The target was the FecR N-terminal domain-containing protein of Pseudomonas turukhanskensis.

Target sequence: MAMNERDPANNSVIKKAAYWVLRLHEEDCGVAERQAFAVWVQTNPEHAFEYAKMLEIWDQSERLPAVMKQRL

Starting nanobody, numbered sequentially along the chain: QVQLQESGGGLVQPGGSLRLSCAASGDLSGLLYLGWYRQAPGHQRELVAVKSAGGGTFYTESVKGRFTISRDNARKMVYLQMNSLKPEDTAVYYCNALKYRRSGGRAYNVHYWGQGTQVTVSS

Here is the predicted structure of the unmutated complex.
């Protein structure tokens, strides 16, 4: 196993950041969930960092789909 | 609603220091975090530093120990102190804020961006 056992909490934060990036882009994400995200992000700087980093990755991947749509 | 304006960029020698400023105006209620990003020519924009509304900070590895993000709430300023600058720190630096907003019975997470300030580290 190549996982870094010294940072198990960081792996959890990264997974939750990815979850929030995806969830916040779904049309059925409502007020209660957006409030839960707000609390999660503002109370821990590592949460904000990992969310912001994941969002940047997601935004860059979205810029590629236009090229794929033009393939045909 | 929120406007961000960066300043303090310039040309500096390797090993030098600069302090970037980000003046915020408008309604800052609902602020979740403030951040600094940078983008070098031909590269993707990357996150540098974050300060959460709860007060803590977090940095990308390449700047830890050299860069410090801070905030002056009374003056509505966000700063990035950059020490021990290297040529690879050359980029346009952007201030960013994420807010939680409610409007029309809905909730939003809204990003605000400054226009950027150039930092050039060259011998």
């Amino acid at each position: 196993m190549a996982m870094n056992e010294r940072d198990p909490a960081n792996n959890s934060v990264i997974k939750k950041a990815a979850y929030w990036v995806l969830r916040l882009h779904e049309e059925d994400c409502g007020v209660a969930e957006r409030q839960a995200f707000a609390v999660w992000v503002q109370t821990n700087p590592e949460h904000a960092f990992e969310y912001a980093k994941m969002l940047e990755i997601w935004d860059q991947s979205e810029r590629l789909p236009a090229v794929m749509k033009q393939r045909l | 609603q929120v406007q961000l304006q960066e300043s303090g960029g310039g040309l500096v020698q390797p090993g030098g220091s600069l302090r970037l400023s980000c003046a915020a105006s408008g309604d800052l209620s609902g602020l979740l975090y403030l951040g600094w990003y940078r983008q070098a020519p031909g590269h993707q924009r990357e996150l540098v530093a974050v300060k959460s509304a709860g007060g803590g900070t977090f940095y990308t590895e390449s700047v830890k120990g050299r860069f410090t993000i801070s905030r002056d709430n009374a003056r509505k300023m966000v700063y990035l102190q950059m020490n021990s600058l290297k040529p690879e720190d050359t980029a346009v630096y952007y201030c960013n804020a994420l807010k939680y907003r409610r409007s029309g019975g809905r909730a939003y997470n809204v990003h605000y961006w400054g226009q950027g300030t150039q930092v050039t580290v060259s011998s």

All structures were computed, not measured, so every effect on binding is a prediction.

## Mutant 1

The nanobody's predicted grip on the target loosened sharply with Val50Tyr and Phe58His. In CDR2, Val50 had rested against target Ala48 and Phe49, and Phe58 against target Pro45, Glu46 and Phe49. The mutant could not be placed reliably. Tyrosine may have crowded the space that valine filled, though the histidine could also have contributed.

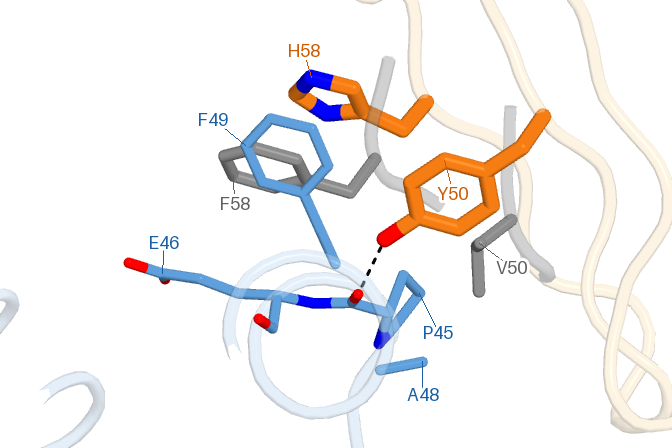
Val50Tyr and Phe58His near target Pro45, Glu46, Ala48 and Phe49, with old side chains gray, new ones orange and target residues blue. In every panel, a dashed line is a polar contact in that particular model; only those that persist from model to model count as bonds in the text.

## Mutant 2

Carrying Gly56Pro, Tyr59His and Tyr108Lys, the nanobody was predicted to be a much weaker binder than the parent sequence. The original residues had only grazed target Pro45, Phe49 and Arg34, respectively, yet no dependable complex emerged. Proline restricts the backbone far more than glycine does, so a distorted CDR2 was one possible cause.

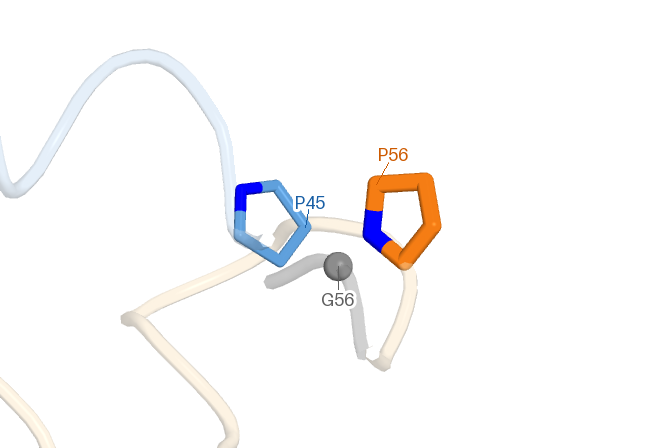
Gly56Pro beside target Pro45.

## Mutant 3

After Ser52Asp, Ala53Phe and Tyr100Leu, modelled binding fell steeply. Binder Ser52 had touched target Pro45, binder Ala53 had skimmed target Gln42, and Tyr100 in CDR3 had lain across target Arg34, Gln35 and Ala38. The new binding geometry was uncertain. Burying a charge at position 52 or losing the broad tyrosine ring could each have been costly.

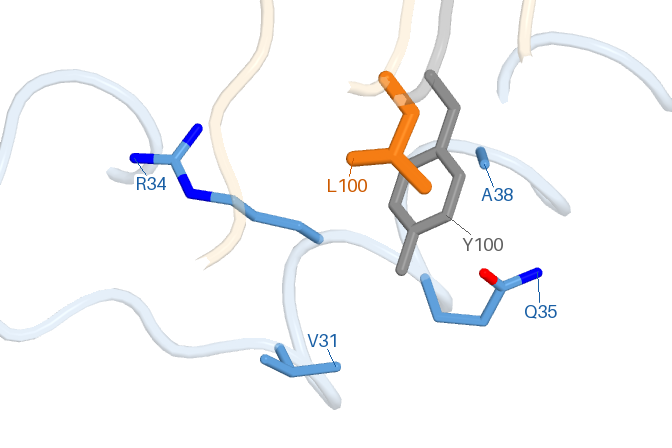
Tyr100Leu with target Val31, Arg34, Gln35 and Ala38.

## Mutant 4

With Phe58Asp and Arg101Leu, predicted binding improved, and this mutant became the parent sequence. Binder Asp58 still met target Pro45 and Phe49 but no longer reached Glu46, so an aromatic ring appeared dispensable there. Binder position 101 made no lasting contact before or after, although neighboring Arg102 now leaned on target Val31. These small shifts did not clearly explain the gain.

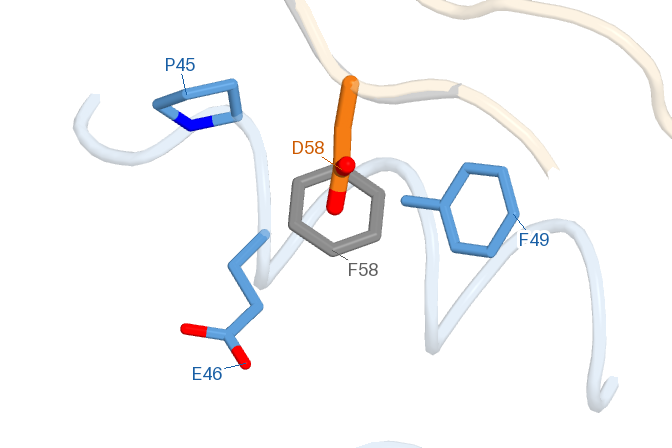
Phe58Asp with target Pro45, Glu46 and Phe49.

## Mutant 5

The mutant with Ser52Phe, Gly54Gln and Gly56Phe was expected to lose much of its affinity. Binder Ser52 and Gly56 had sat by target Pro45, while Gly54 had formed a backbone-to-backbone hydrogen bond with target Gln42. No trustworthy arrangement was found for the mutant. So much added bulk probably could not fit where CDR2 approached the target closely.

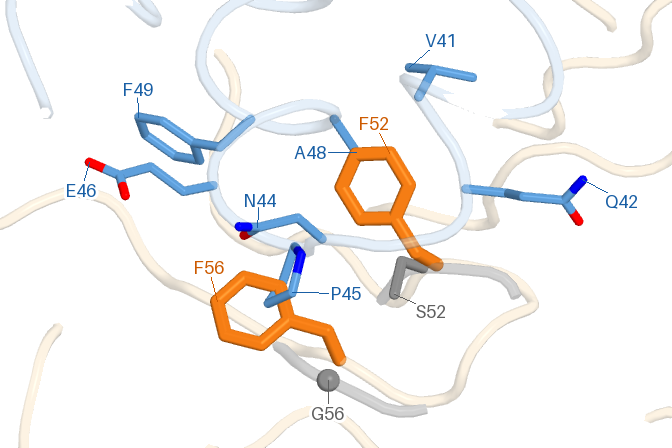
Ser52Phe and Gly56Phe, laid onto the earlier design's pose, with target Val41, Gln42, Asn44, Pro45, Glu46, Ala48 and Phe49.

## Mutant 6

Tyr33Leu and Gly105Phe greatly loosened the computed grip. In CDR1, Tyr33 had spanned target Val41, Ala48, Tyr51 and Ala52, whereas leucine reached only Val41 and Ala48. Binder Phe105 lost glycine's light touch on target Val31. Binder Leu32 also shifted from target Val41 and Gln42 to Phe37, and Gly54 lost its backbone bond to Gln42. This wider rearrangement may have mattered more than the missing ring itself.

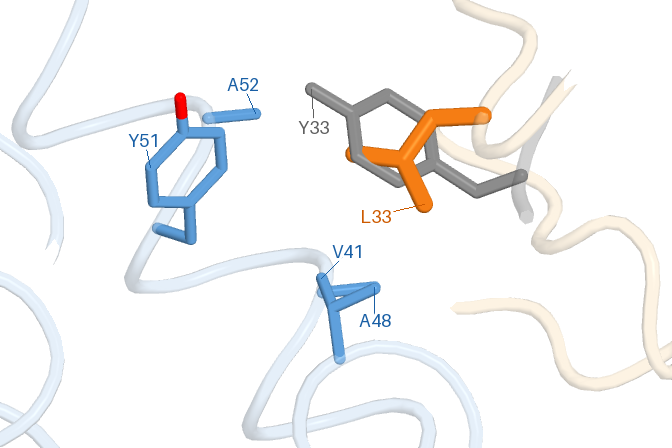
Tyr33Leu with target Val41, Ala48, Tyr51 and Ala52.

## Mutant 7

Carrying Ala53Thr and Tyr59Phe, the nanobody was predicted to bind about as well as the parent sequence, which was retained. Before and after, binder positions 53 and 59 merely brushed target Gln42 and Phe49, respectively. Modest changes at these peripheral sites seemed to be tolerated.

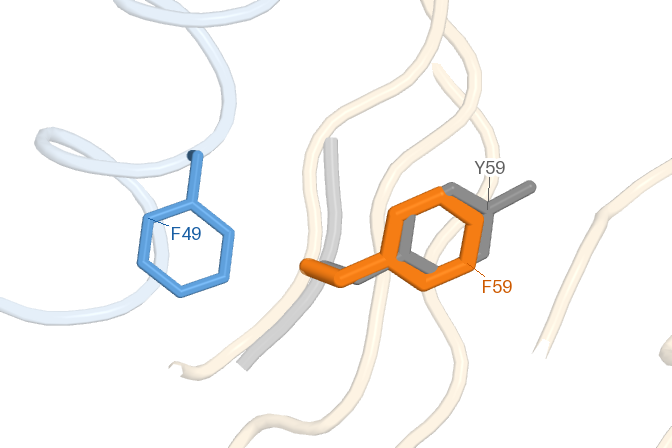
Tyr59Phe beside target Phe49.

## Mutant 8

In the model, binding after Val50Ile and Tyr59Trp moved far downward. Binder Ile50 kept valine's contacts with target Ala48 and Phe49, and Trp59 remained at the fringe of Phe49, but framework Thr60 lost its hold on that ring. The larger side chains may have disturbed the fit around it, although the contacts accounted poorly for so large a drop.

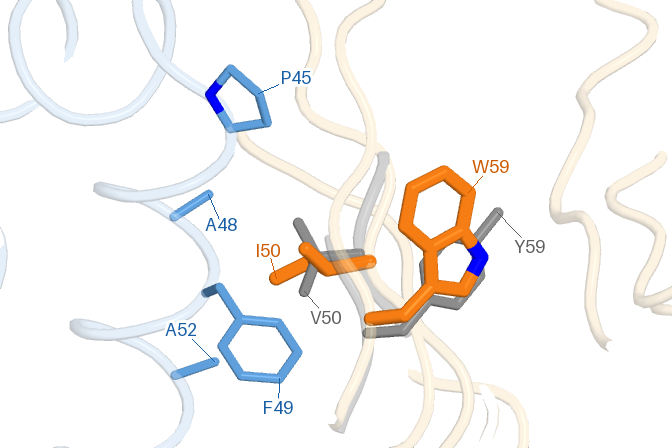
Val50Ile and Tyr59Trp with target Pro45, Ala48, Phe49 and Ala52.

## Mutant 9

With Tyr33Leu, Leu98Trp and Arg106Trp, predicted binding weakened greatly. Binder Leu33 lost target Ala52, while Trp98 extended beyond target Phe37 to Leu24, Tyr51 and Leu55, and Trp106 met target Glu27. However, binder Leu32 slipped off target Val41 and Gln42, and binder Arg102 came near the like-charged target Arg34. The added hydrophobic contact apparently did not offset these disturbances.

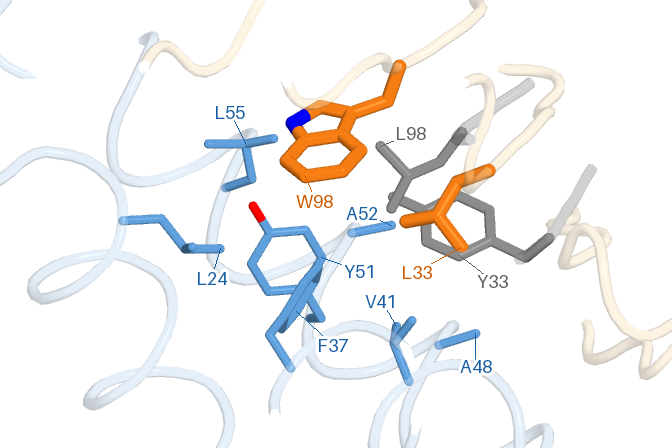
Tyr33Leu and Leu98Trp with target Leu24, Phe37, Val41, Ala48, Tyr51, Ala52 and Leu55.

## Mutant 10

The mutant with Leu32Val and Tyr33Phe was expected to suffer a large loss of affinity. Together, the original CDR1 residues had covered target Ala38, Val41, Gln42, Ala48, Tyr51 and Ala52. Shortening one and removing the other's hydroxyl were conservative changes, yet they left no convincing complex from which to read a cause.

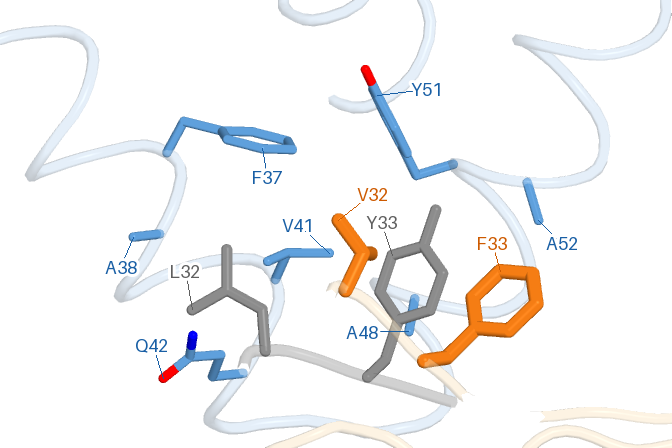
Leu32Val and Tyr33Phe with target Phe37, Ala38, Val41, Gln42, Ala48, Tyr51 and Ala52.

## Mutant 11

The modelled grip slackened markedly with Gly105Pro, Arg106Tyr and Ala107Pro. All three CDR3 positions lost touch with target Val31, although Pro107 still met target Arg34. Binder Arg102 also left Val31, and Tyr100 left target Gln35. The prolines may have forced the loop into a shape less suited to this helix.

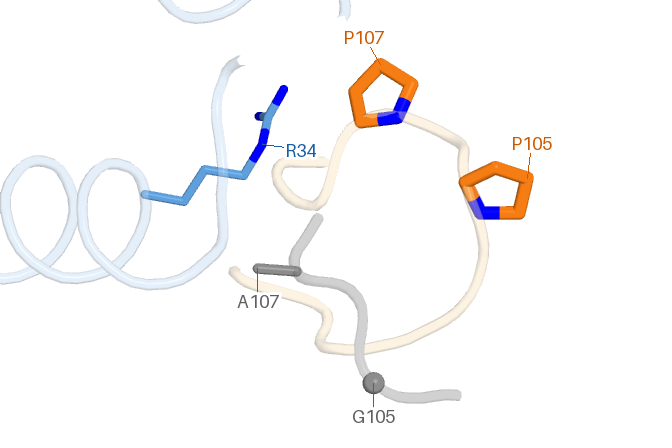
Gly105Pro and Ala107Pro near target Arg34, with the old binder laid onto the new pose.

## Mutant 12

Carrying Tyr33Ile, Gly54Ser and Asn109Glu, the nanobody was predicted to be a stronger binder, and it became the parent sequence. Binder Ile33 kept only target Val41 and Ala48, but Leu98 moved from target Phe37 to Tyr51, which the tyrosine had covered. Binder Ser54 hydrogen-bonded to both the backbone and side chain of target Gln42, and the backbones of binder Leu32 and Ala53 bonded to that residue too.

Binder Glu109 replaced asparagine's hydrogen bond to target Arg34 with a salt bridge, while keeping Phe37 and reaching Leu24. The polar gains plausibly outweighed the smaller side chain at position 33, though no edit was tested alone.

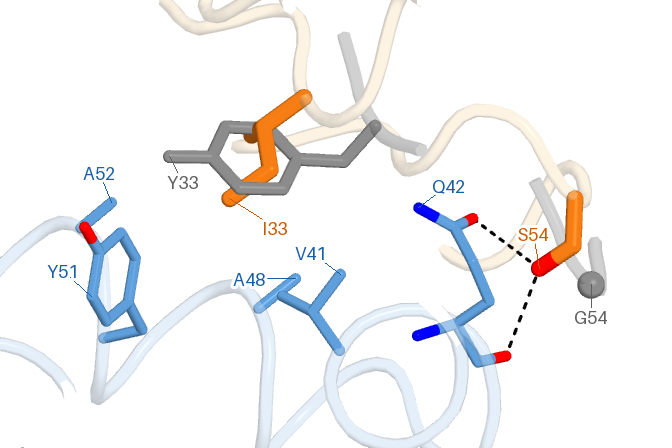
Tyr33Ile and Gly54Ser with target Val41, Gln42, Ala48, Tyr51 and Ala52.

## Mutant 13

After Gly56Tyr and Glu109Leu, computed binding dropped far below that of the parent sequence. The mutant had no reliable placement. Leucine could not reproduce the salt bridge from binder Glu109 to target Arg34, and tyrosine added bulk where glycine had skirted target Pro45. Either change could have been responsible.

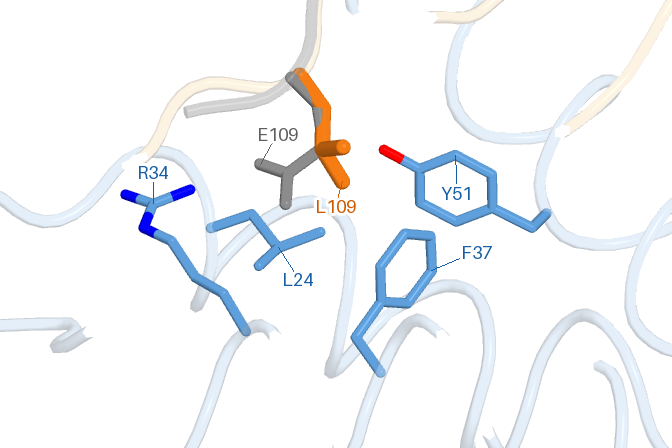
Glu109Leu, laid onto the earlier design's pose, with target Leu24, Arg34, Phe37 and Tyr51.

## Mutant 14

With Ser52Ile and Lys99Phe, modelled binding improved, and both edits were carried forward. Binder Ser52 had only lightly touched target Val41, Gln42 and Ala48, whereas isoleucine nestled against Gln42, Asn44 and Pro45 at the end of a helix. Binder Leu98 returned from target Tyr51 to Phe37, and Tyr100 regained target Gln35. A compact hydrophobic side chain probably filled the space at position 52 well. Position 99 had no persistent contact in either form, but an indirect contribution remained possible.

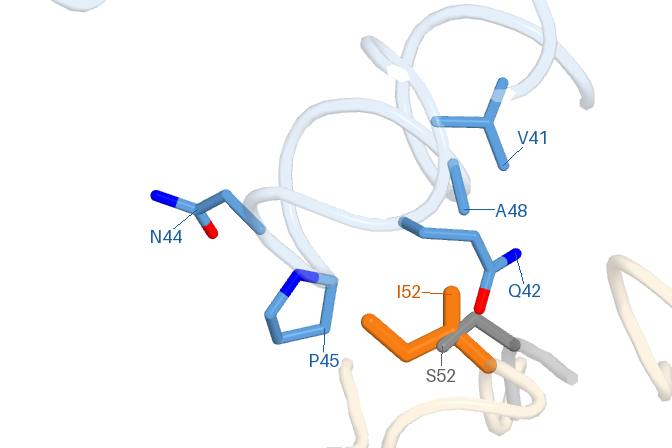
Ser52Ile with target Val41, Gln42, Asn44, Pro45 and Ala48.

## Mutant 15

The mutant with Val50Phe, Gly105Phe and Arg106Met was expected to lose a great deal of affinity. Binder Val50 had rested on target Phe49, and the two CDR3 residues had glanced off target Val31. The mutant's position on the target was unresolved. As with tyrosine and isoleucine, crowding at position 50 was plausible, but the other edits confounded that reading.

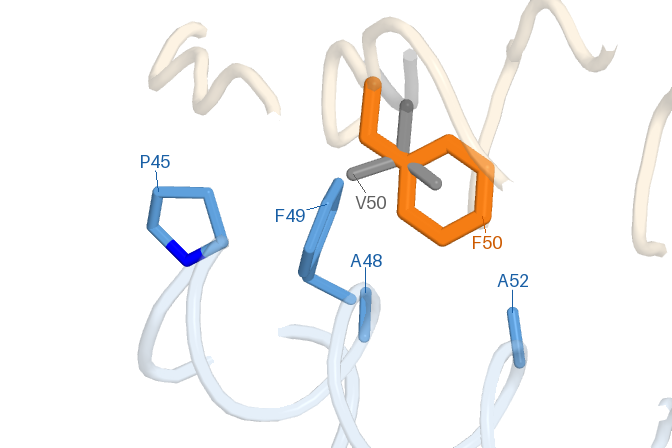
Val50Phe with target Pro45, Ala48, Phe49 and Ala52.

## Mutant 16

The predicted grip loosened with Ile33Ser and Asp58Glu. Binder Glu58 preserved the contacts with target Pro45 and Phe49, but Ser33 gave up target Val41 and scarcely reached Ala48. Binder Ala53 and Ser54 also lost some hydrogen bonding to target Gln42. A small polar side chain at position 33 probably covered the hydrophobic patch poorly.

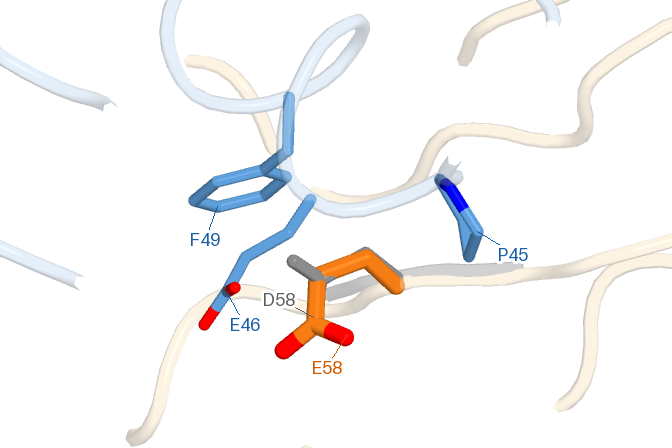
Asp58Glu with target Pro45, Glu46 and Phe49.

## Mutant 17

Carrying Leu32Ser and Tyr59Phe, the nanobody was predicted to be a weaker binder than the parent sequence. Binder Ser32 added a hydrogen bond to target Gln42 but surrendered leucine's nonpolar contact with Ala38 and Gln42. Binder Leu98 and Ala107 also left target Phe37 and Val31, respectively. Phe59 remained peripheral and had been tolerated in mutant 7, making the serine the likelier cause.

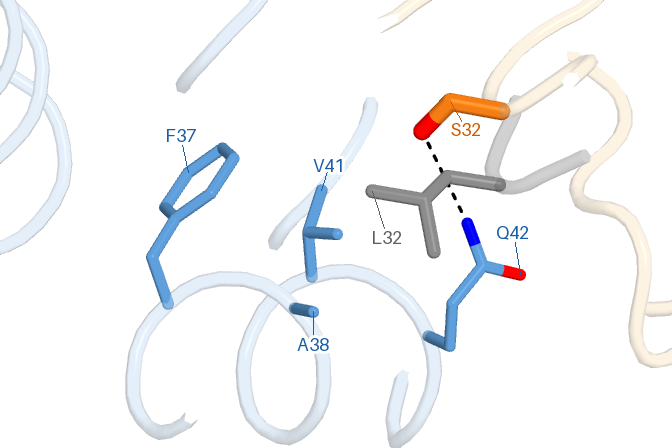
Leu32Ser with target Phe37, Ala38, Val41 and Gln42.

## Mutant 18

After Leu32Ile and Leu98Ala, modelled binding moved neither clearly up nor down, and the parent sequence stayed. Binder Ile32 kept the backbone bond to target Gln42 without leucine's side-chain contacts, and Ala98 no longer reached target Phe37. In the framework, Gln44 lost its bond to target Gln60, while Arg45 moved away from the like-charged target Arg63. The contacts did not explain why the losses cost so little.

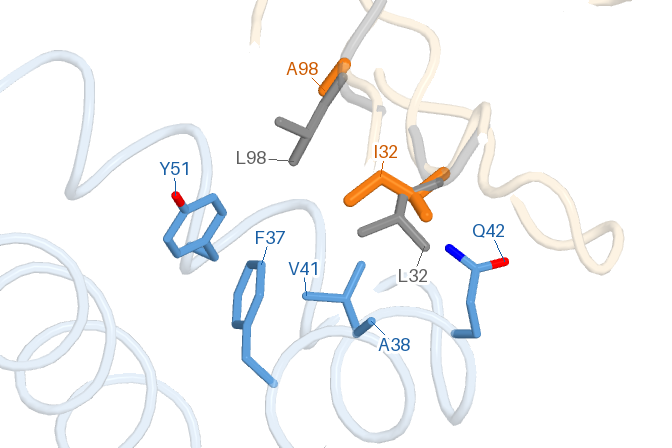
Leu32Ile and Leu98Ala with target Phe37, Ala38, Val41, Gln42 and Tyr51.

## Mutant 19

With Ile33Leu and Leu98Tyr, predicted binding held about steady, and neither edit was kept. Binder Leu33 covered target Val41 and Ala48 as isoleucine had. Binder Tyr98 retained target Phe37, reached Tyr51 and Leu55, and hydrogen-bonded to Tyr51, while binder Ser54 lost a bond to target Gln42. Gains and losses may have cancelled.

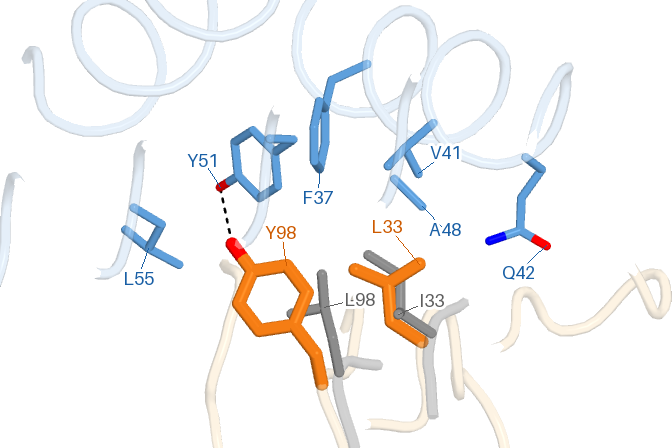
Ile33Leu and Leu98Tyr with target Phe37, Val41, Gln42, Ala48, Tyr51 and Leu55.

## The final design

Mutant 14 was the best overall, with a confidently modelled interface and far better predicted binding than the start. It carried Tyr33Ile, Ser52Ile, Gly54Ser, Phe58Asp, Lys99Phe, Arg101Leu and Asn109Glu.

Final sequence: QVQLQESGGGLVQPGGSLRLSCAASGDLSGLLILGWYRQAPGHQRELVAVKIASGGTDYTESVKGRFTISRDNARKMVYLQMNSLKPEDTAVYYCNALFYLRSGGRAYEVHYWGQGTQVTVSS

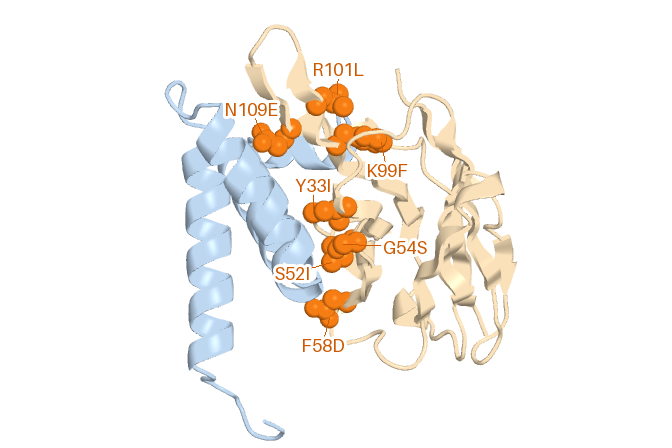
The final complex, with the target pale blue, the binder pale orange and side chains that differ from the start shown as orange spheres.

The predictions favored hydrophobic side chains at binder positions 32 and 33, facing target Ala38, Val41 and Ala48, and isoleucine at 52 beside target Pro45. Target Gln42 was a hub for hydrogen bonds from Ser54 and the nearby binder backbone. Target Arg34 suited the opposite charge of binder Glu109, with Tyr100 alongside.

Binder Leu47, Val50, Asp58 and Thr60 surrounded target Phe49. Framework Arg45 formed a salt bridge with target Glu56, and Gln44 bonded to target Gln60, although neither binder residue was varied. Binder position 98 accepted both alanine and tyrosine without an overall gain.

The predictions disfavored serine at binder positions 32 and 33, anything larger than valine at 50, aspartate or phenylalanine at 52, replacement of Gly56, and proline or bulky hydrophobic residues at 105 to 107. Because edits always came in groups, these preferences remained inferences. Overall, the models favored compact hydrophobic contacts joined to well-placed polar partners over simply adding large rings.